# Designing a minibinder against a FeoA-like domain

The target is a ferrous iron transporter FeoA-like domain-containing protein from the PVC group: MGKIRQTNSAAARTATAAPQSKNEMTLAQLPVGSTATIVKILPNTRGRKRLSDVGIVVGSEILMQAHAPFGGLLRVKVLETSMAIHSDSARNILLKRGKVS

The starting design is an 87-residue minibinder: EKEKKRESPMVIFLPEDFLDKLSPEEIERFFRQNIRWVLESGGGEEIKELIVLLPKKASPSVVRVIEKVLKEVAKEHGVKVRIFWFE

Co-folded model of the target and the binder:
């Protein structure tokens, strides 16, 4: 008994690879209104030293303020500096969400 | 004379690879639309200066278009623009 009328509804489990569950995300994935801490900037990031000069460094807390409706710019705030960074660059900035006490 | 109110400027950082994908017309449209968005989305009250960080390796024609558009847009919105180049 218990016939399954829909032939095994595990339809999407084979195609969708879950993202890493290490509590890491890129800045491009940070939702508007959320904050997170920068844990790594990939070494191949162009302009890494310049980003550091404006506050984009490991340990900084960053707030996602808005996504541009076009063009891929992300408005963020680090300390007291507002910055628009392109999502291509944001992929190279790794964040850590929330902490477990 | 020493009473300067340091408001955080708006920093715009654009990588070379992104800029190289756009035609001059697309670059002009991008900056006009996005600078306007930046100034309007932040309420505009805290942003009196734009600091634009651009790659030194951008092609000369791209640089020329960007400089022209930024100066025009900054005048339209009454903000100062400073462009700094990075290696």
């Amino acid at each position: 008994m218990g016939k399954i009328r829909q032939t095994n509804s595990a339809a999407a489990r084979t195609a969708t690879a879950a993202p890493q569950s290490k509590n890491e995300m890129t800045l491009a994935q940070l939702p508007v209104g959320s904050t997170a801490t920068i844990v790594k900037i990939l070494p191949n990031t162009r302009g890494r030293k310049r980003l550091s000069d404006v506050g984009i460094v490991v340990g900084s807390e960053i707030l996602m303020q808005a996504h541009a409706p076009f063009g891929g710019l992300l408005r963020v705030k680090v300390l007291e500096t507002s910055m628009a960074i392109h999502s291509d660059s944001a992929r190279n900035i790794l964040l850590k969400r929330g902490k477990v006490s | 004379e020493k009473e300067k109110k340091r408001e955080s400027p708006m920093v715009i950082f654009l990588p070379e690879d992104f800029l190289d994908k756009l035609s001059p017309e697309e670059i002009e449209r991008f900056f006009r639309q996005n600078i306007r968005w930046v100034l309007e989305s932040g309420g505009g009250e805290e942003i009196k200066e734009l600091i634009v960080l651009l790659p030194k390796k951008a092609s000369p024609s791209v640089v020329r278009v960007i400089e022209k558009v930024l100066k025009e847009v900054a005048k339209e919105h009454g903000v100062k623009v400073r462009i700094f180049w990075f290696e």

The site centers on a target strand running from Thr81 to Ile85, which pairs with the binder's first strand. On one side lie target Arg46, Gly47 and a helix bearing Arg50, Leu51 and Val54. On the other, the stretch from Ala66 to Arg75 faces the binder's second helix. Target His86 leads into a helix carrying Asp88, Ser89 and Asn92.

No measured binding data enter here: every structure and outcome is a computed prediction. Each mutant is made from the running best, initially the starting design, and compared with it.

## P9A

P9A, placed in the starting design, shifts predicted binding unfavorably. Binder Pro9, in the loop before the first strand, grazes target Thr81 and Ser82, while alanine brushes only Ser82. Binder Phe30 also loses contact with target Gly71. Proline's ring may steady the entry to the strand, and Pro9 stays.

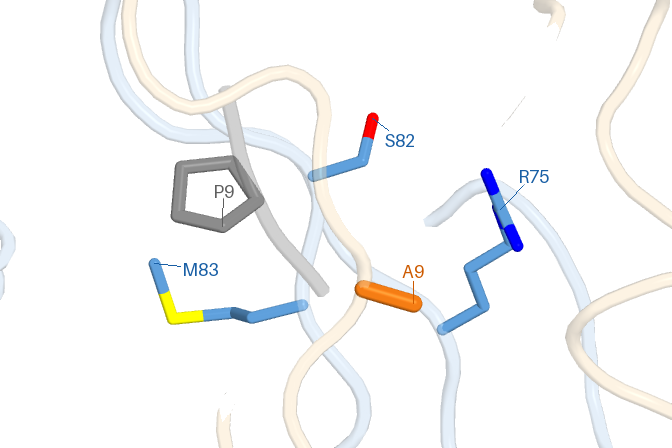
P9A near target Arg75, Ser82 and Met83, with the old side chain gray, the new one orange and target residues blue. Dashes in these pictures mark polar contacts in a single prediction; a bond that most other predictions lack is treated as absent in the text.

## P9N, M10E and K57V

For P9N, M10E and K57V together, the computed call is worse. Binder Met10, on the first strand, lies against target Arg75, Ser82, Met83 and Ala84; glutamate makes only a backbone hydrogen bond to Ser82. Asn9 touches the target lightly, and loop residue 57 loses its faint contact with target Arg46.

The binder also shifts, its Ile12 taking over Val11's contacts with target Met83 and Ala84. This suggests a slipped strand pairing, though no single substitution can be blamed. None is kept.

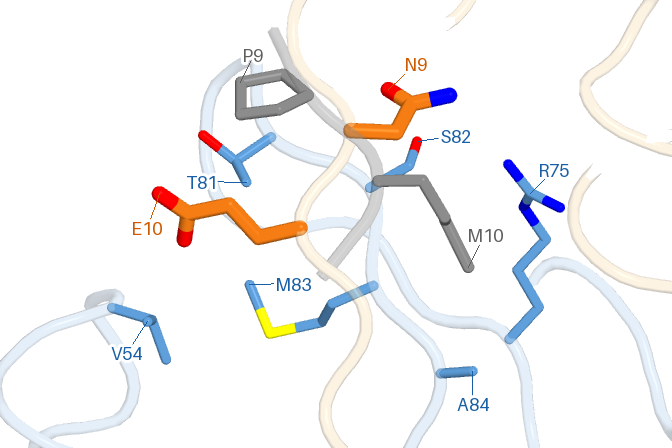
M10E and P9N beside target Val54, Arg75 and Thr81 through Ala84.

## F13L

F13L is expected to make the binder less sticky toward the target. From the first strand, Phe13 reaches target Gly47, Leu51, Met83, Ile85 and Ser89. Leucine keeps the backbone bond to Ala84 and adds one to His86, but its side chain rests only on Leu51. It probably underfills this largely hydrophobic pocket, and new contacts from binder Glu16 and Glu45 do not compensate. Phe13 stays.

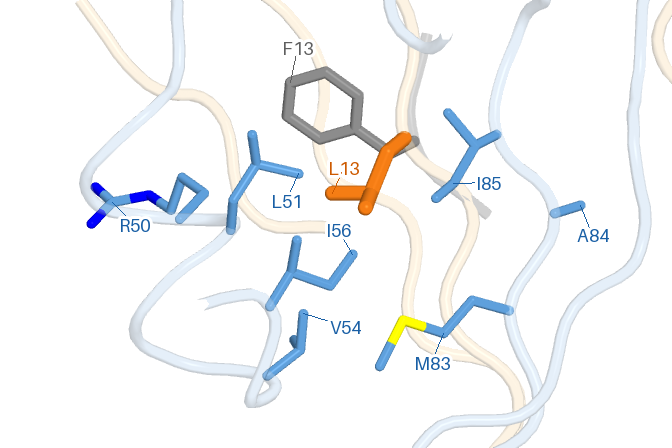
F13L among target Arg50, Leu51, Val54, Ile56, Met83, Ala84 and Ile85.

## E1S, F31M and Q33E

The predicted outcome for E1S, F31M and Q33E is a gain of affinity. Neither binder position 1 nor position 31, in the second helix, has a steady target contact before or after. Gln33 rests on target Phe70, which glutamate only skims, and binder Pro15 leaves target His86. These lost contacts do not explain the gain. All three substitutions enter the running best.

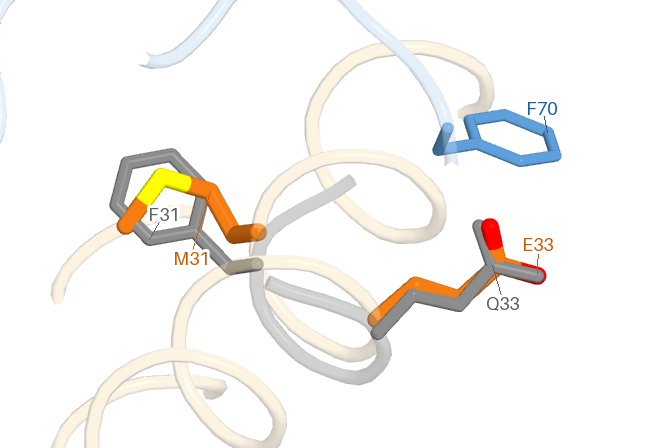
Q33E and F31M, shown with target Phe70.

## V38L

In the V38L mutant, modelled recognition of the target improves over the running best. Valine, in the binder's second helix, hardly reaches target Arg75 and Ala84, whereas leucine settles against both. Binder Met10 meanwhile gives up Ala84. The longer hydrophobic side chain plausibly fills a gap between the helix and the target's sheet. Leu38 is carried forward.

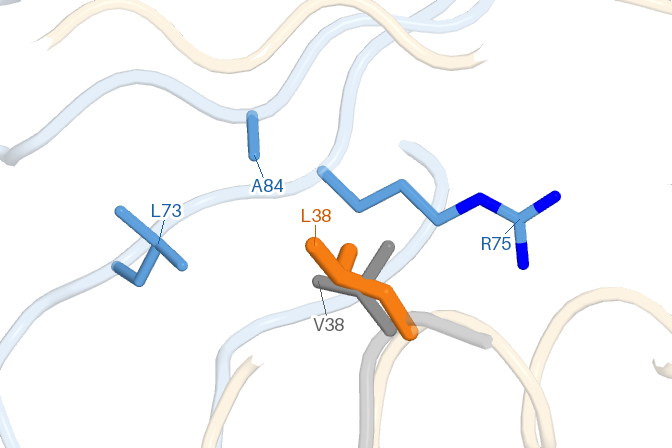
V38L facing target Leu73, Arg75 and Ala84.

## F86Y

Taken on its own, F86Y appears to disfavor binding in the model. Binder Phe86, on the third strand, lies against target Gly47 and Arg50. Tyrosine keeps both and adds Arg46, while binder Pro15 regains target His86. The contacts give no clear reason for the decline, a reminder that touching more residues need not help. Phe86 stays.

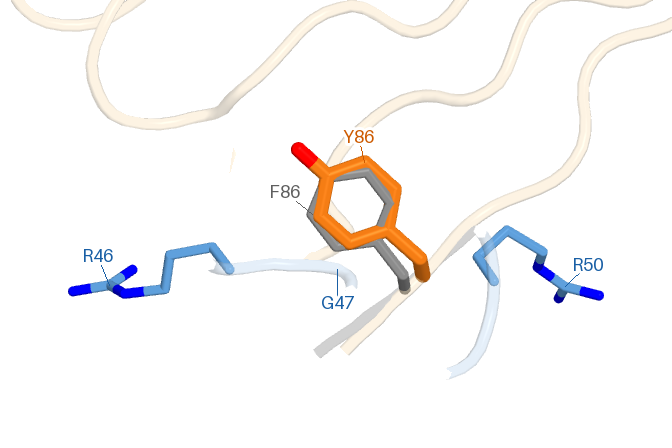
F86Y beside target Arg46, Gly47 and Arg50.

## E3L, P15G and L39F

E3L, P15G and L39F, placed in the running best, shift predicted binding favorably. Binder positions 3 and 39 have no steady target contact in either form. In the loop after the first strand, Pro15 grazes target Arg46 and Ser89, and glycine only Ser89.

The larger changes lie elsewhere. Binder Asn34 gains a hydrogen bond to the backbone of target Leu73, Gly42 bonds through its own backbone to Arg75, and Phe30 meets Gly72. Binder Ile12, Phe13 and Leu38 lose target Ala84, Met83 and Arg75, respectively. The second helix may be better seated, but the credit cannot be divided. All three are carried forward.

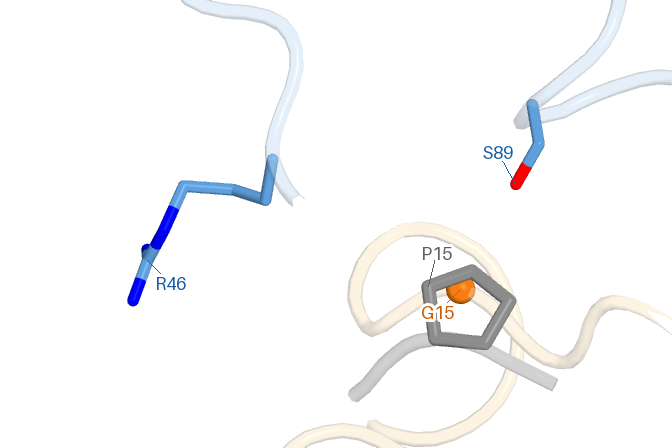
P15G near target Arg46 and Ser89.

## F13Y, F18W and K21E

For F13Y, F18W and K21E, the predicted call is worse. Tyr13 adds a hydrogen bond to the backbone of target Arg46 but loses Ile85, and binder Phe86 leaves target Arg50. In the first helix, Trp18 rests on target His86 as phenylalanine does. Glu21 forfeits Lys21's salt bridge with target Asp88. The charge reversal and a hydroxyl in the hydrophobic pocket are both plausible costs. The set is dropped.

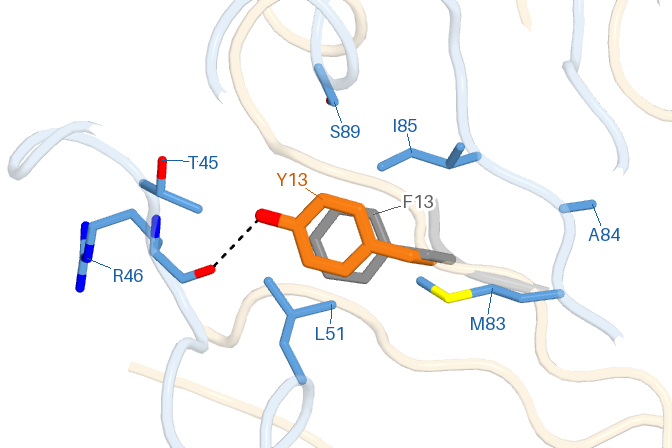
F13Y among target Thr45, Arg46, Leu51, Met83, Ala84, Ile85 and Ser89.

## K5L

K5L is predicted to leave the binder about as sticky as before. Position 5 lies in the binder's N-terminal loop, where neither lysine nor leucine touches the target steadily. Added hydrophobicity presumably offers little without a surface to cover. Lys5 stays.

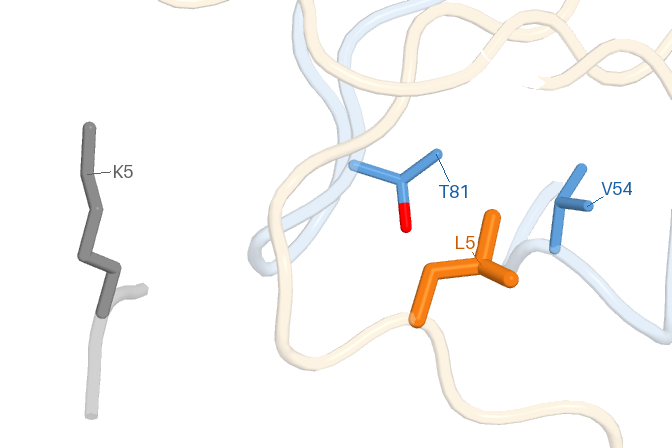
K5L, shown with target Val54 and Thr81.

## F13Y, S41D and L53I

The expected outcome for F13Y, S41D and L53I is a large loss of affinity. Tyr13 again bonds to the backbone of target Arg46, this time keeping Ile85 and adding Met83. Loop residue Asp41 loses serine's light contact with target Arg75, despite its complementary charge. On the second strand, Ile53 meets target Arg50 as leucine does.

Binder Phe86 loses Arg50 in both Tyr13 mutants, so tyrosine may disturb that neighboring contact. The size of this drop remains unexplained, and nothing is kept.

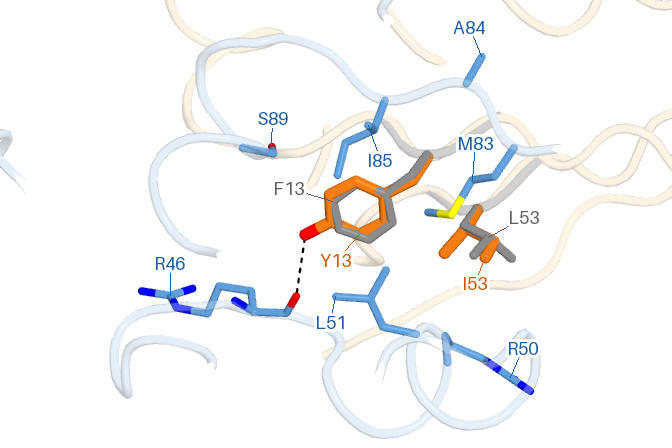
F13Y and L53I with target Arg46, Arg50, Leu51, Met83, Ala84, Ile85 and Ser89.

## V11P

In the V11P mutant, computed recognition is far poorer than in the running best. Binder Val11 sits against target Val54 and Met83 and forms backbone hydrogen bonds with Ser82 and Ala84. Proline preserves all of this except the bond to Ser82. It has no amide hydrogen to donate and fits strands poorly, so damaged pairing is the likely cause.

Binder Trp37 also loses target Arg75, and new contacts from Ile12 and Phe13 bring no rescue. Val11 stays.

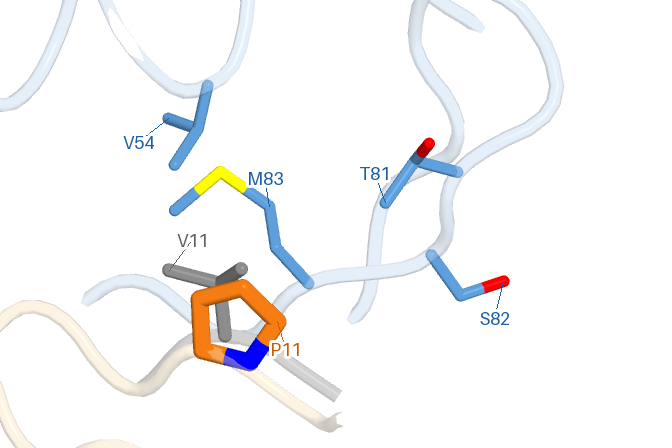
V11P beside target Val54, Thr81, Ser82 and Met83.

## F18Y, L53S and F86D

Taken together, F18Y, L53S and F86D appear to disfavor binding strongly in the model. Tyr18 keeps target His86 and adds packing and a hydrogen bond with Asp88. However, Ser53 abandons target Arg50 and only brushes Gly47, while Asp86 retains just Arg46.

Binder Phe13 now meets Arg50, Met10 loses Arg75, and Val11 loses both Val54 and its bond to Ser82. Replacing two bulky hydrophobic residues with small polar ones probably unsettles this flank and the adjoining strand. The set is dropped.

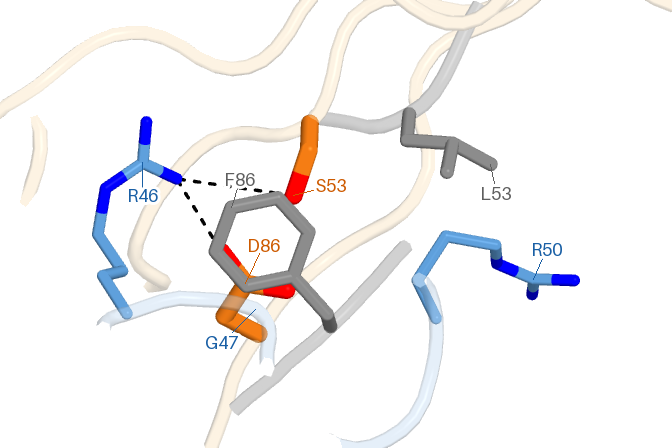
F86D and L53S near target Arg46, Gly47 and Arg50.

## S41T, W85F and F86Y

S41T, W85F and F86Y, placed in the running best, leave predicted binding roughly where it was. Thr41 skims target Arg75 as serine does. On the third strand, Phe85 keeps tryptophan's hydrogen bond to target Arg50, which comes from the binder's backbone. Tyr86 covers target Arg46, Gly47 and Arg50, as Phe86 now does.

The earlier cost of F86Y may therefore depend on context or be offset here. The running best is unchanged.

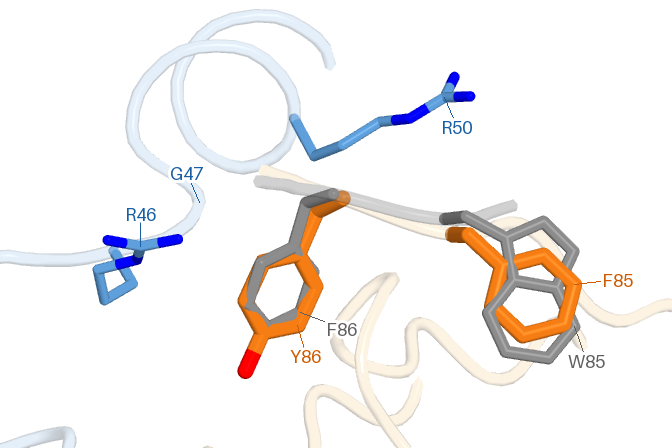
F86Y and W85F with target Arg46, Gly47 and Arg50.

## F84R

For F84R, the computed call is no real difference. Binder Phe84, on the third strand, leans on target Arg50, and arginine instead puts a positive charge close to it. Repulsion might be anticipated, but two flexible side chains may be able to turn their charges toward water. Phe84 stays.

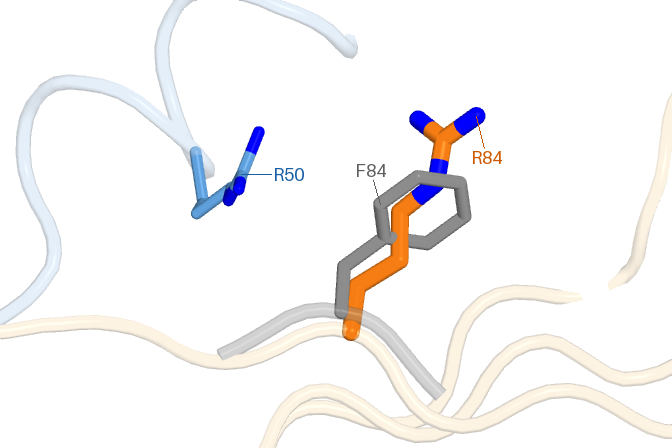
F84R next to target Arg50.

## G42W, G43N and W85G

G42W, G43N and W85G are predicted to make the binder far less sticky. In the loop after the second helix, Trp42 lies on target Arg75 and Ser82, while the backbone bond to Arg75 passes to binder Ser41. Asn43 loses glycine's faint contact with Arg75. Gly85 retains the backbone bond to target Arg50.

Elsewhere, binder Phe30 loses target Gly72, Asn34 its bond to Leu73, and Phe84 its contact with Arg50. The loop may need glycine's flexibility, or removing tryptophan may destabilize the third strand. None of the three is kept.

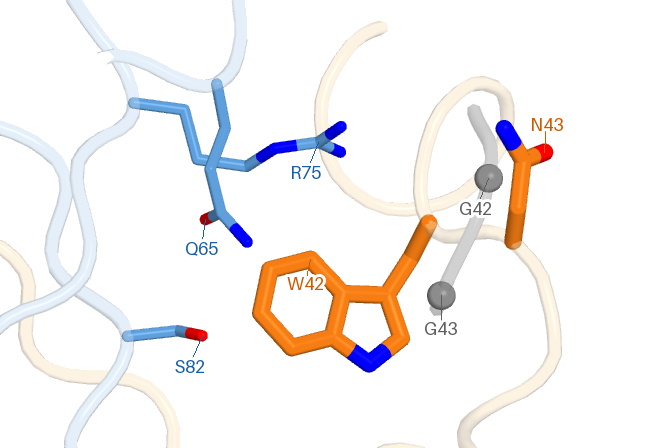
G42W and G43N near target Gln65, Arg75 and Ser82.

## R6Y, E16R and F84M

The predicted outcome for R6Y, E16R and F84M is essentially no change in affinity. Binder position 6 stays clear of the target. In the first helix, Arg16 replaces Glu16's salt bridge to target Arg46 with a like-charge pairing. Met84 rests on target Arg50 as phenylalanine does, and binder Leu38 regains target Arg75. The salt bridge seems dispensable, unless the other changes mask its loss. The running best stands.

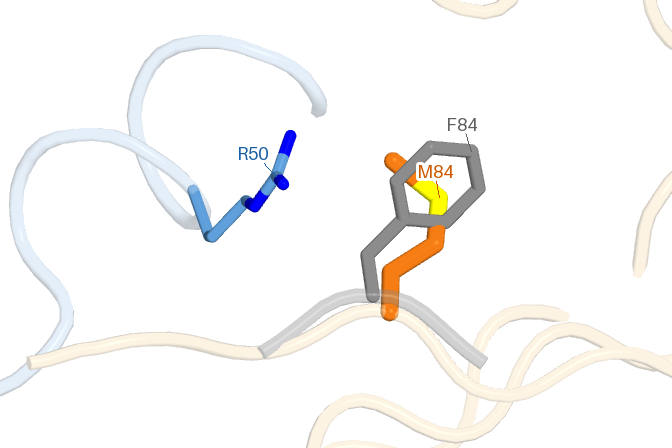
F84M beside target Arg50.

## What this target wants from a binder

The best design overall carries E1S, E3L, P15G, F31M, Q33E, V38L and L39F: SKLKKRESPMVIFLGEDFLDKLSPEEIERFMRENIRWLFESGGGEEIKELIVLLPKKASPSVVRVIEKVLKEVAKEHGVKVRIFWFE

Its predicted binding is far better than the starting design's, and its interface is modelled with confidence.

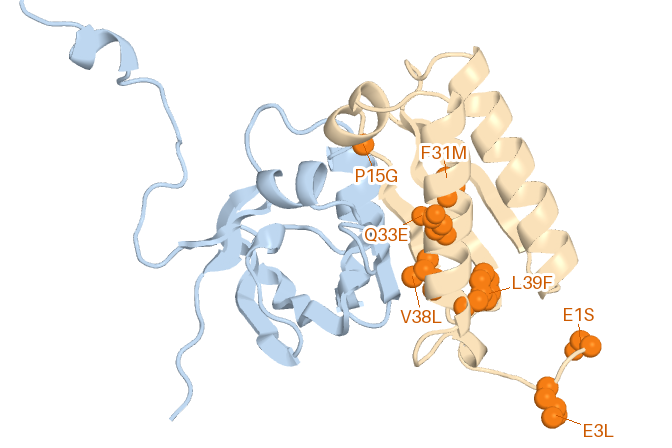
The final complex, with the target pale blue, the binder pale orange and side chains that differ from the start as orange spheres.

The predictions favor an intact binder strand paired with target Ser82 and Ala84. Binder position 11 needs a backbone amide hydrogen, and valine there suits target Val54 and Met83. Phenylalanine at 13 fits against target Leu51 and Ile85 better than leucine does. Pro9 is worth keeping, and probably Met10.

On the binder's second helix, leucine is preferred to valine at 38, against target Ala84. Phe30, Asn34 and Trp37 cover the region from target Ala66 to Arg75, though none was varied. Indirect evidence from combined substitutions also supports binder Gly42 and Gly43, hydrophobic bulk at 53 and 86 against target Arg50, an aromatic at 85, and Lys21 opposite target Asp88. Binder positions 5 and 84 look tolerant.

The predictions argue against proline at 11, a smaller side chain at 13 and, less certainly, tyrosine at 13 or small polar residues at 53 and 86. Around the target's arginines, they give more support to preserving packing and backbone hydrogen bonds than to adding negative charge.